A binder for this site has to solve two chemical problems at once. The target, a DUF1828 domain-containing protein, exposes aromatic and aliphatic side chains that favor a close nonpolar cover, yet among them sit acidic and basic groups that need water or a polar partner. We start with a 64-residue helical minibinder. No lab measurement is involved: every structure and every outcome is computed.

Target sequence: MKKDEIELLGQAIGNYVAKSTKTIWVDKKTMQIATMMIDAYGDTVYVWVEEDGDHCRVSDGGRILFKLDPNEEDHELNETAEEIAVGSGYEFDEDHFEIYVDVDQQNLAQAVMKLAQLQVAISYLG

Starting binder sequence: MVTMRDFSRRVRNAPPEKRERLRELFAKYGVDVEVEELPREVTDEAYIAYLKHREEFEAILNAN

Backbone model:
Amino acid sequence: MKKDEIELLGQAIGNYVAKSTKTIWVDKKTMQIATMMIDAYGDTVYVWVEEDGDHCRVSDGGRILFKLDPNEEDHELNETAEEIAVGSGYEFDEDHFEIYVDVDQQNLAQAVMKLAQLQVAISYLG
Amino acid sequence: MVTMRDFSRRVRNAPPEKRERLRELFAKYGVDVEVEELPREVTDEAYIAYLKHREEFEAILNAN
């Protein structure tokens, strides 16, 4: 492999991520992102983006904690997930078990991918 | 946005006739769910269908 082909591999990885990312509008202001990431259940990791004026809310829809603890019985699990989310710079809605952050468009892609990574990490708590 | 947990709670609390109407609407969009399993088994596919077709699902959930 030529030395310059190593840099092309970096580009090929990025292109693969782009090709593997599927985005659709689910309503007038909400996008659904099917990321290339797979959680501990072998399921696609989804992230939702809701436009609100100058900012976007990037959210997991409460999905990962619903999968882990659908009956709301494991308070320690939920507290651990909250600590992980908050430690990563995300908000945790205790009423809805939703992980989210509000960002501008400049930080949107990073917030989406970081939330996807966060869901993978949290999925292994179960 | 309505969370997956909130949608699941609303389905769980719906009377049997609404749950059957929800099953029929899910089937219209290619999501095969059992009426008895709706409260326990809201899947990614069911939640996604709800988000994409929210007005139709809300019409059933809010009906008298």

The binder's first helix lies against the target's Phe66, Glu72 and His96, while its fourth helix rests on strands bearing the target's Val26, Tyr46 and Trp48. Each step makes one or two swaps in the baseline, the best binder so far.

How do Met4Leu and Ile48Val together change affinity for the target? They probably lower it sharply. In the baseline, the binder's Met4 packs against the target's Arg63 and Phe66, and its Ile48 against the target's Gln32 and Tyr46. The variant cannot be placed with confidence, so there are no new contacts to compare. Both swaps stay nonpolar, which suggests that shape matters, though either could be responsible.

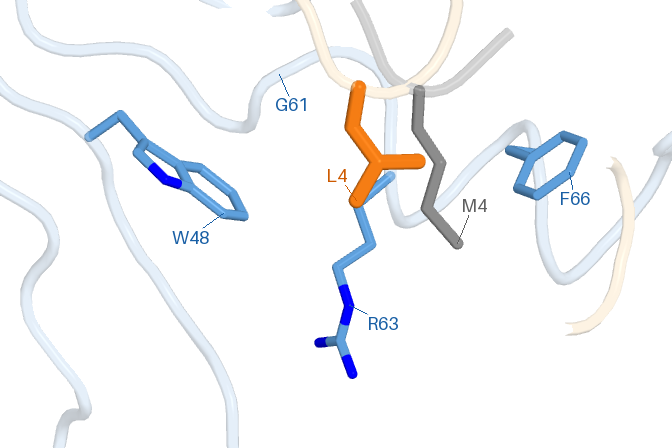
Met4Leu near the target's Trp48, Gly61, Arg63 and Phe66, with the old side chain gray, the new one orange and target residues blue. The close-ups each come from a single predicted structure, whose polar contacts are dashed; a bond that most other predictions lack is treated as absent in the text.

Is it true that Arg9Phe with Tyr47His would impair recognition of the target? True, the prediction is far worse. Arg9, in the first helix, forms a salt bridge with the target's Glu72, and Tyr47, in the fourth, leans on the target's Trp48. Phenylalanine cannot pair with an acid, and histidine offers a smaller, more polar ring. Either might hurt, but no reliable pose emerges to tell us which.

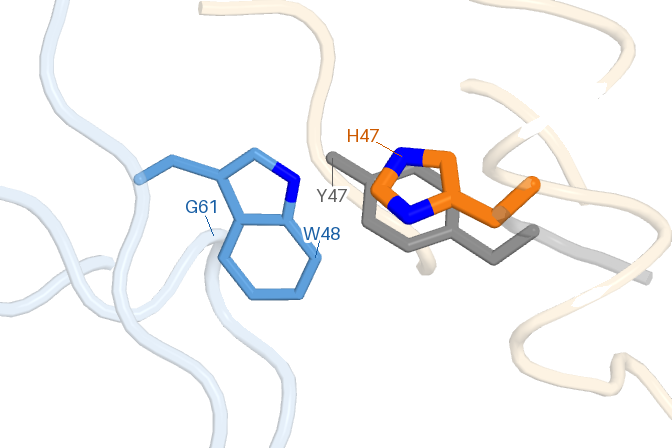
Tyr47His beside the target's Trp48 and Gly61.

Should we expect Arg5Leu with Ser8His to leave binding intact, or change it? It should change for the better, by prediction. Arg5 makes a salt bridge with the target's Glu72 and hydrogen bonds to nearby target backbone. Leucine gives these up, keeps the packing against the target's Phe66, Glu72 and Phe97, and adds His96. The binder's His8 touches Phe66 as serine did, and its Thr3 gains a hydrogen bond to the His96 backbone. A nonpolar side chain plausibly suits this aromatic patch, but the swaps share the credit. Both enter the baseline.

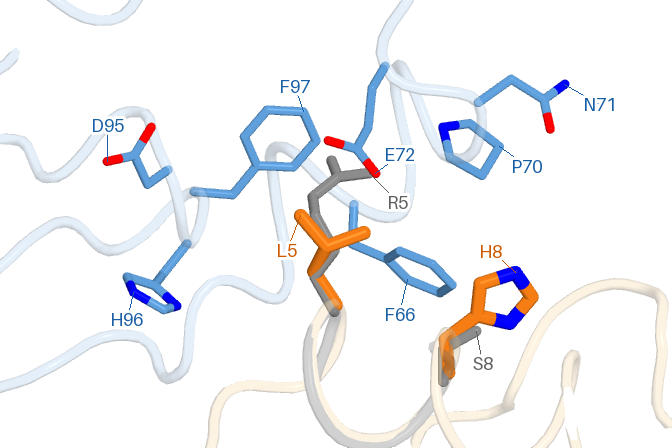
Arg5Leu and Ser8His among target residues including Phe66, Glu72, His96 and Phe97.

Would a variant with Glu41Gln and Val42Ile bind less well than the baseline? No, it is predicted to bind better. Both positions lie in the loop before the fourth helix. Neither glutamate nor glutamine at 41 holds a steady contact here, and isoleucine at 42, like valine, only grazes the target's Phe66. The contacts do not explain the gain, and both swaps are carried forward.

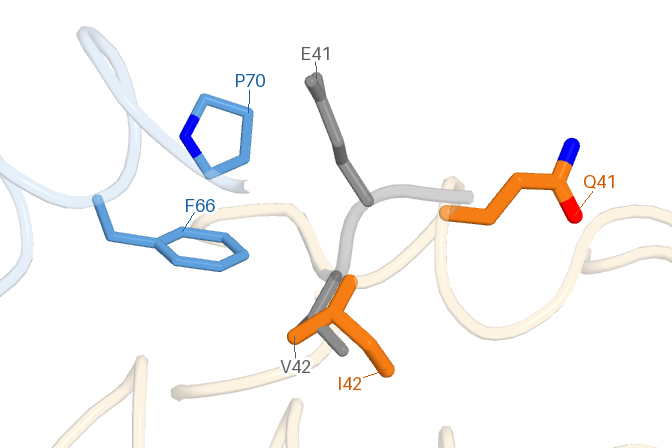
Glu41Gln and Val42Ile near the target's Phe66 and Pro70.

Is binding enhanced by Tyr47Val? No, it is predicted to be greatly diminished. With this swap alone, the model no longer settles on a trustworthy complex. Tyrosine lays a broad ring against the target's Trp48, and short, branched valine probably cannot replace that surface. Valine is also less comfortable in a helix.

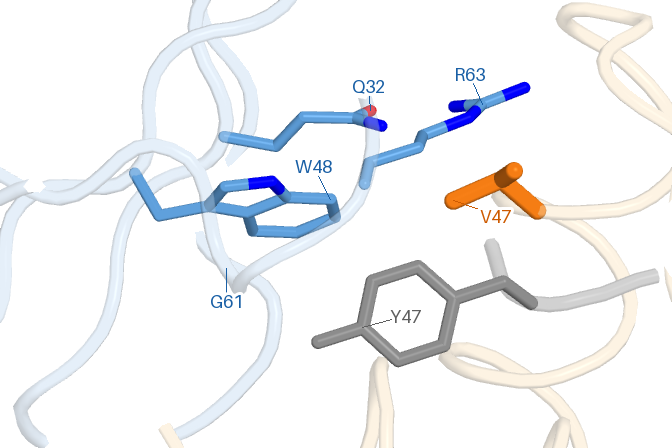
Tyr47Val with the target's Gln32, Trp48, Gly61 and Arg63.

What do Asp6Glu and Arg9Phe do to affinity? They probably reduce it a great deal. In the baseline's first helix, Asp6 hydrogen bonds to the target's His96, while Arg9 reaches the target's Glu72 and the backbone of Asp95. Glutamate keeps the charge but moves it outward, and phenylalanine can make neither of arginine's bonds. Both variants carrying Arg9Phe lack a convincing pose, which casts suspicion on that swap without isolating it.

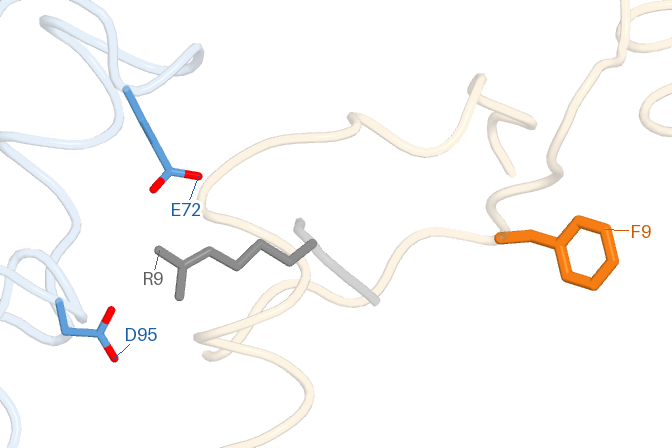
Arg9Phe, laid onto the earlier design's pose, near the target's Glu72 and Asp95.

Is it fair to say that Met4Ile with Asp6Thr would impair recognition? Yes, severely, according to the prediction. Isoleucine keeps position 4's backbone hydrogen bond to the target's Gly61 and its contact with Phe66, but loses the packing against Arg63. Threonine only brushes the target's His96, where aspartate made a hydrogen bond. The binder's Asp44 also loses a salt bridge to the target's Lys67. Both new side chains branch near the backbone and may fit this helix poorly.

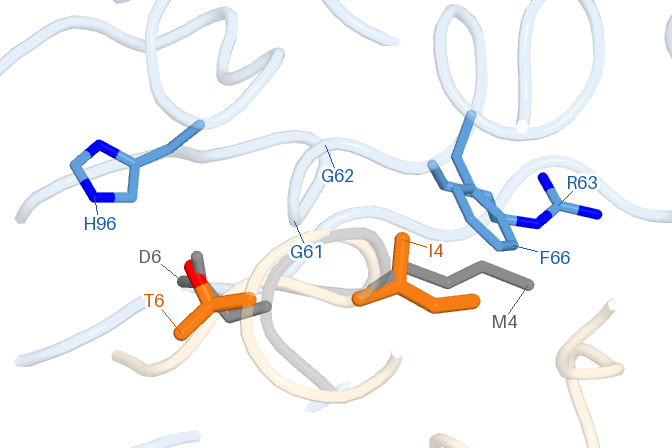
Met4Ile and Asp6Thr with the target's Gly61, Arg63, Phe66 and His96.

Should Asp44Leu with Ile48Lys preserve binding, or alter it? The prediction is a large change for the worse. Asp44, in the fourth helix, sits close to the target's like-charged Asp43, but forms salt bridges with its Arg63 and Lys67. Leucine removes the attraction along with the repulsion, while lysine brings a charge to where isoleucine packed against the target's Gln32 and Tyr46. The variant's placement is too uncertain to divide the blame.

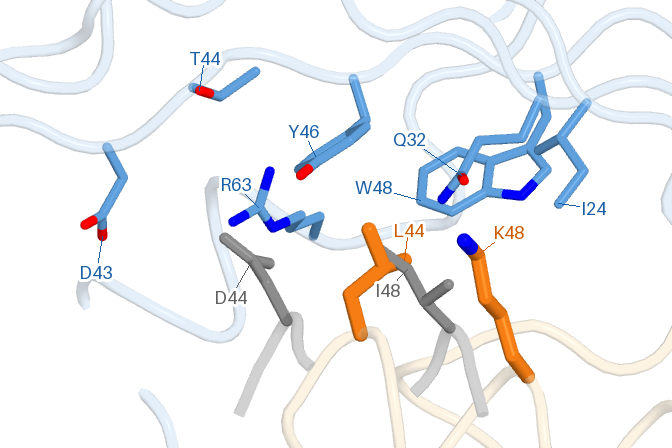
Asp44Leu and Ile48Lys among target residues including Gln32, Asp43, Tyr46 and Arg63.

Would Asp44Ser with Leu51Val bind less well than the baseline? Yes, far less well, as modelled. Serine hydrogen bonds to the target's Arg63, but both salt bridges are gone, and a neutral hydroxyl is probably a weak substitute. Further along the helix, valine still touches the target's Trp48, as leucine did. Elsewhere, the binder's Arg12 loses a salt bridge to the target's Glu72, so the disturbance is not just local.

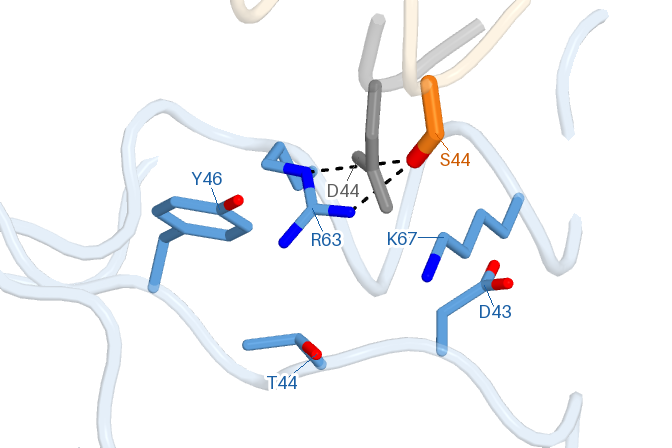
Asp44Ser facing the target's Asp43, Tyr46, Arg63 and Lys67.

Does Glu55Ala enhance binding? Yes, it is predicted to. Position 55 lies in the binder's fifth helix, and neither residue makes steady contact with the target, so the contacts offer no explanation. Alanine favors helices and removes a negative charge, either of which might help indirectly. The swap joins the baseline.

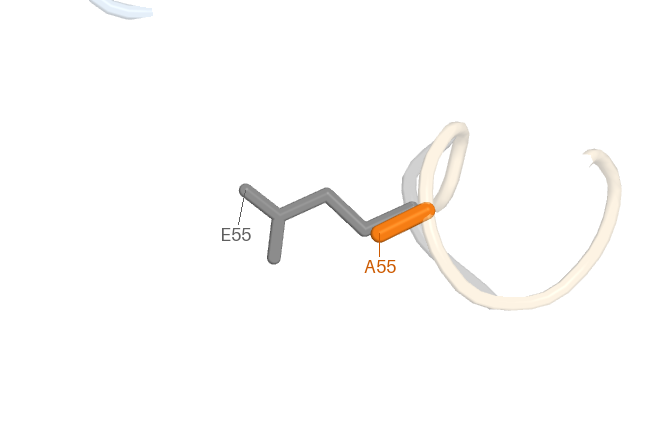
Glu55Ala, with no target residue close enough to be drawn.

How does Met1Ile affect affinity? It probably lowers it steeply. Both residues, at the binder's N-terminus, pack against the target's Trp48, so the losses appear elsewhere. The binder's Arg12 drops its hydrogen bond to the target's Pro70 backbone, its Asp44 leaves the target's Tyr46, and its Leu51 leaves the target's Val26. Flexible, unbranched methionine may let the binder seat itself in a way that isoleucine does not.

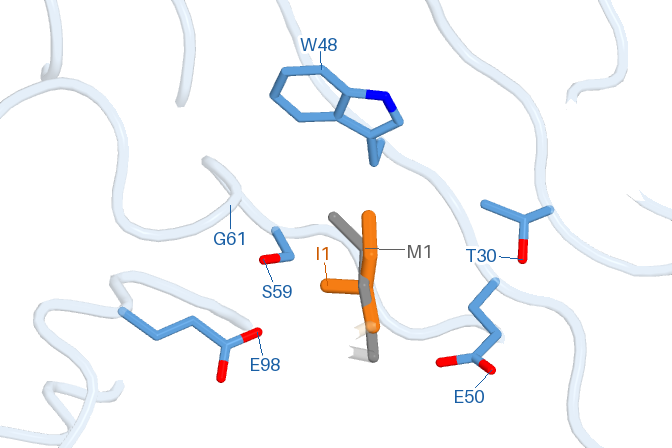
Met1Ile near target residues including Trp48, Glu50, Gly61 and Glu98.

Is it true that Arg9Ile with Asp44Phe would harm recognition? True, and the predicted harm is large. Isoleucine hardly reaches the target's Glu72 and loses the bond to the Asp95 backbone. Phenylalanine packs against the target's Tyr46, Trp48 and Arg63, but gives up the salt bridges to Arg63 and Lys67. The binder's Arg12 also lets go of the target's Pro70 and Glu72. The added nonpolar contact apparently cannot repay the charge pairs lost at both ends.

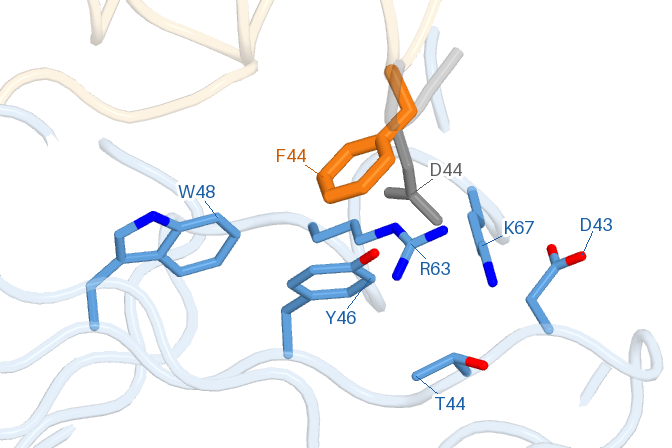
Asp44Phe among the target's Tyr46, Trp48, Arg63 and Lys67.

Should we expect binding to hold steady with His8Asn and Leu51Gly, or to shift? It is predicted to shift far downward. Asparagine still rests on the target's Phe66. Glycine, with no side chain, loses leucine's contact with the target's Trp48 and only skims Val26 and Gln32, and it may loosen the helix too. The binder's Asp6 and Arg12 also lose polar bonds to the target. Glycine is the likelier culprit, though the pair is not separated.

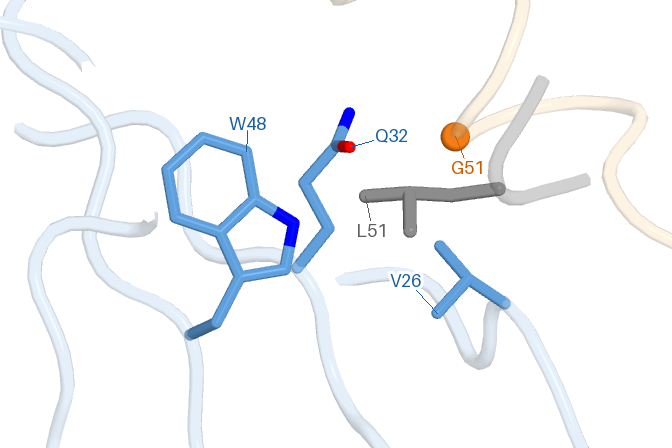
Leu51Gly over the target's Val26, Gln32 and Trp48.

Would the Leu51Tyr variant bind more weakly than the baseline? Yes, the model expects much weaker binding. Tyrosine keeps leucine's contacts with the target's Val26 and Trp48 and adds Thr30, yet the binder's Arg12 loses its bond to the target's Pro70 backbone. The bulkier ring may nudge the binder out of position. Since the variants with smaller residues here also fare poorly, leucine seems to be about the right size.

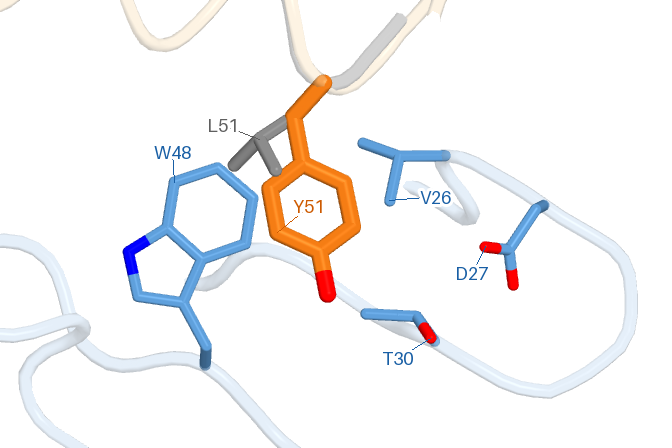
Leu51Tyr against the target's Val26, Asp27, Thr30 and Trp48.

Is binding improved by Met4Leu with Leu5Val? No, the prediction falls heavily. Leucine at 4 reproduces methionine's contacts with the target's Gly61, Arg63 and Phe66. Valine at 5 keeps the target's Phe66, His96 and Phe97 but no longer reaches Glu72, and the binder's Thr3 and Asp6 each lose a contact with His96. The shorter side chain may underfill the patch, although Met4Leu could also contribute.

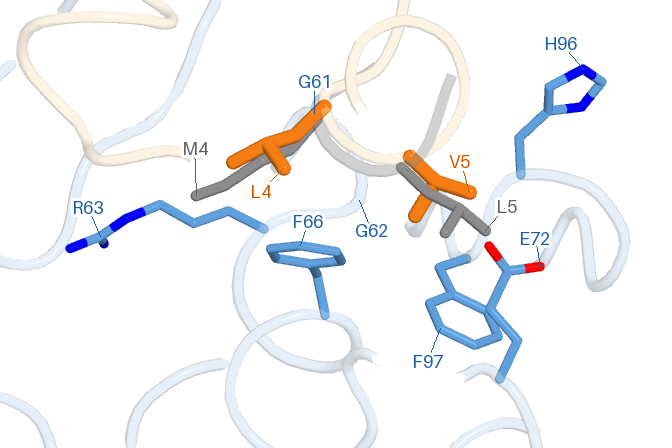
Leu5Val and Met4Leu with the target's Arg63, Phe66, Glu72, His96 and Phe97.

How do Arg9Val and Asp44Ser change affinity? They probably lower it greatly. Valine has no steady contact where arginine held the target's Glu72 and Asp95, and serine again trades two salt bridges for a hydrogen bond to the target's Arg63. The binder's Tyr47 gains contacts with the target's Gly61 and Arg63, while its Arg12 and Ile42 lose theirs. Once more, removing these two charges together seems costly.

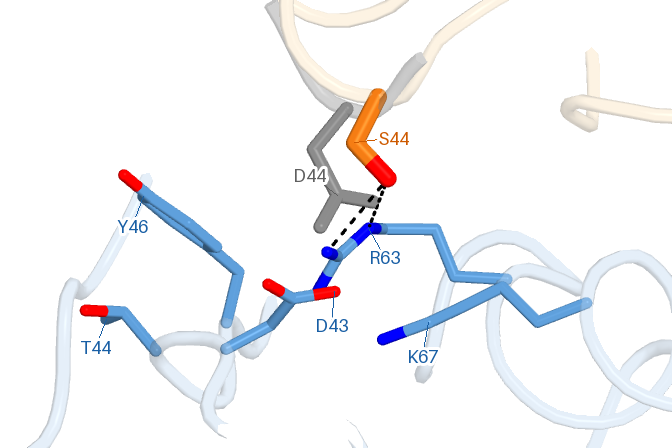
Asp44Ser near the target's Asp43, Thr44, Tyr46, Arg63 and Lys67.

Is it right that Ile48Val by itself would impair recognition? Yes, the predicted impairment is large. Isoleucine packs against the target's Gln32 and Tyr46, whereas valine, one carbon smaller, loses Tyr46 and only grazes Val26 and Gln32. The binder's Asp44 also loses its salt bridge to the target's Lys67. That carbon seems to help seat the fourth helix, and its absence may account for the first step's result too.

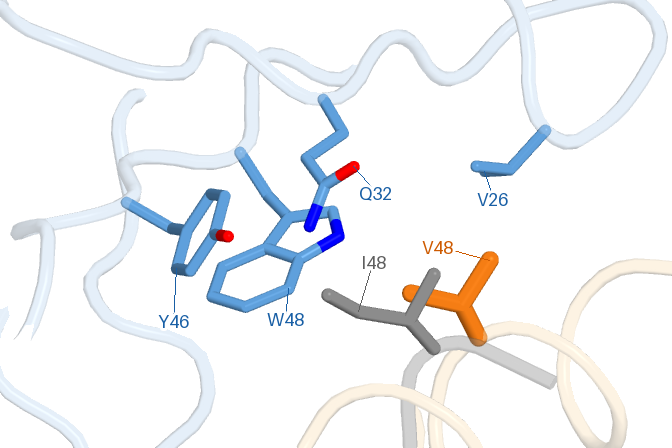
Ile48Val with the target's Val26, Gln32, Tyr46 and Trp48.

Should Tyr47Ile leave binding intact, or change it? Expect a large change for the worse. Isoleucine makes no steady contact where tyrosine met the target's Trp48, and the binder's Asp6 comes away from the target's His96. Taken with the valine and histidine variants, this suggests that the position needs a large ring, and that being nonpolar is not enough.

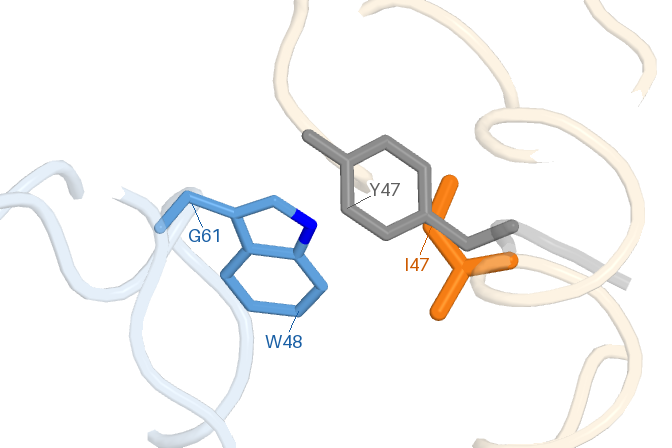
Tyr47Ile next to the target's Trp48 and Gly61.

Would Ile42Met bind less well than the baseline? Yes, far less well by prediction. In this baseline, the loop's isoleucine packs against the target's Phe66, and methionine does too. The only contact lost is the bond from the binder's Arg12 to the target's Pro70 backbone, which hardly explains so large a drop. A branched side chain may hold the loop steadier.

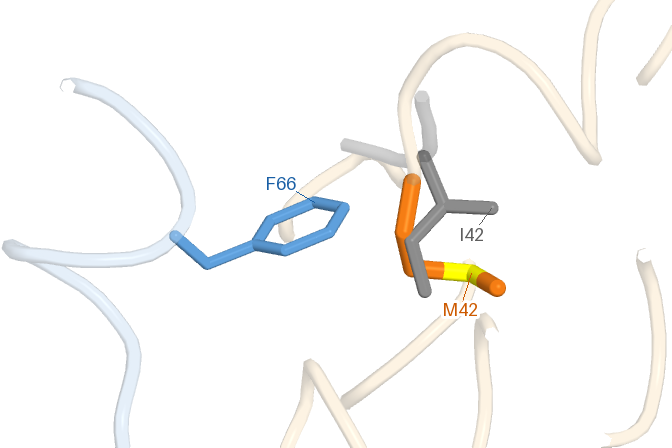
Ile42Met against the target's Phe66.

The best design overall carries Arg5Leu, Ser8His, Glu41Gln, Val42Ile and Glu55Ala. It is predicted to bind far better than the starting binder, and its interface is modelled with confidence.

Final binder sequence: MVTMLDFHRRVRNAPPEKRERLRELFAKYGVDVEVEELPRQITDEAYIAYLKHRAEFEAILNAN

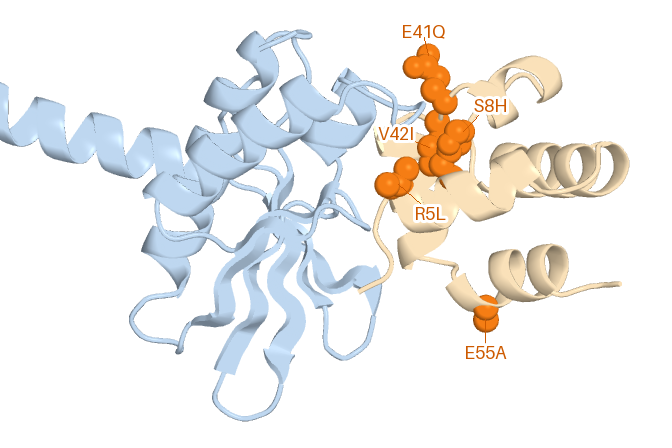
The whole final complex, with the target pale blue, the binder pale orange and the side chains that differ from the start as orange spheres.

The predictions favor a binder that covers two aromatic patches with closely fitted side chains. Around the target's Phe66, His96 and Phe97, they favor the binder's Met4, Leu5 and His8, with Gln41 and a branched Ile42 alongside. Over the target's Val26, Tyr46 and Trp48, they favor flexible Met1, aromatic Tyr47, full-sized Ile48 and medium-sized Leu51. Away from the interface, alanine is preferred to glutamate at binder position 55.

The favored designs also keep polar partners at the edges: Asp6 for the target's His96, Arg9 and Arg12 for its Glu72, and Asp44 for its Arg63 and Lys67. This evidence is less direct, since positions 6, 9 and 44 change only in paired swaps and 12 never changes. The predictions argue against neutralizing those charges, shrinking the packing residues, enlarging position 51, or assuming that one nonpolar side chain can stand in for another.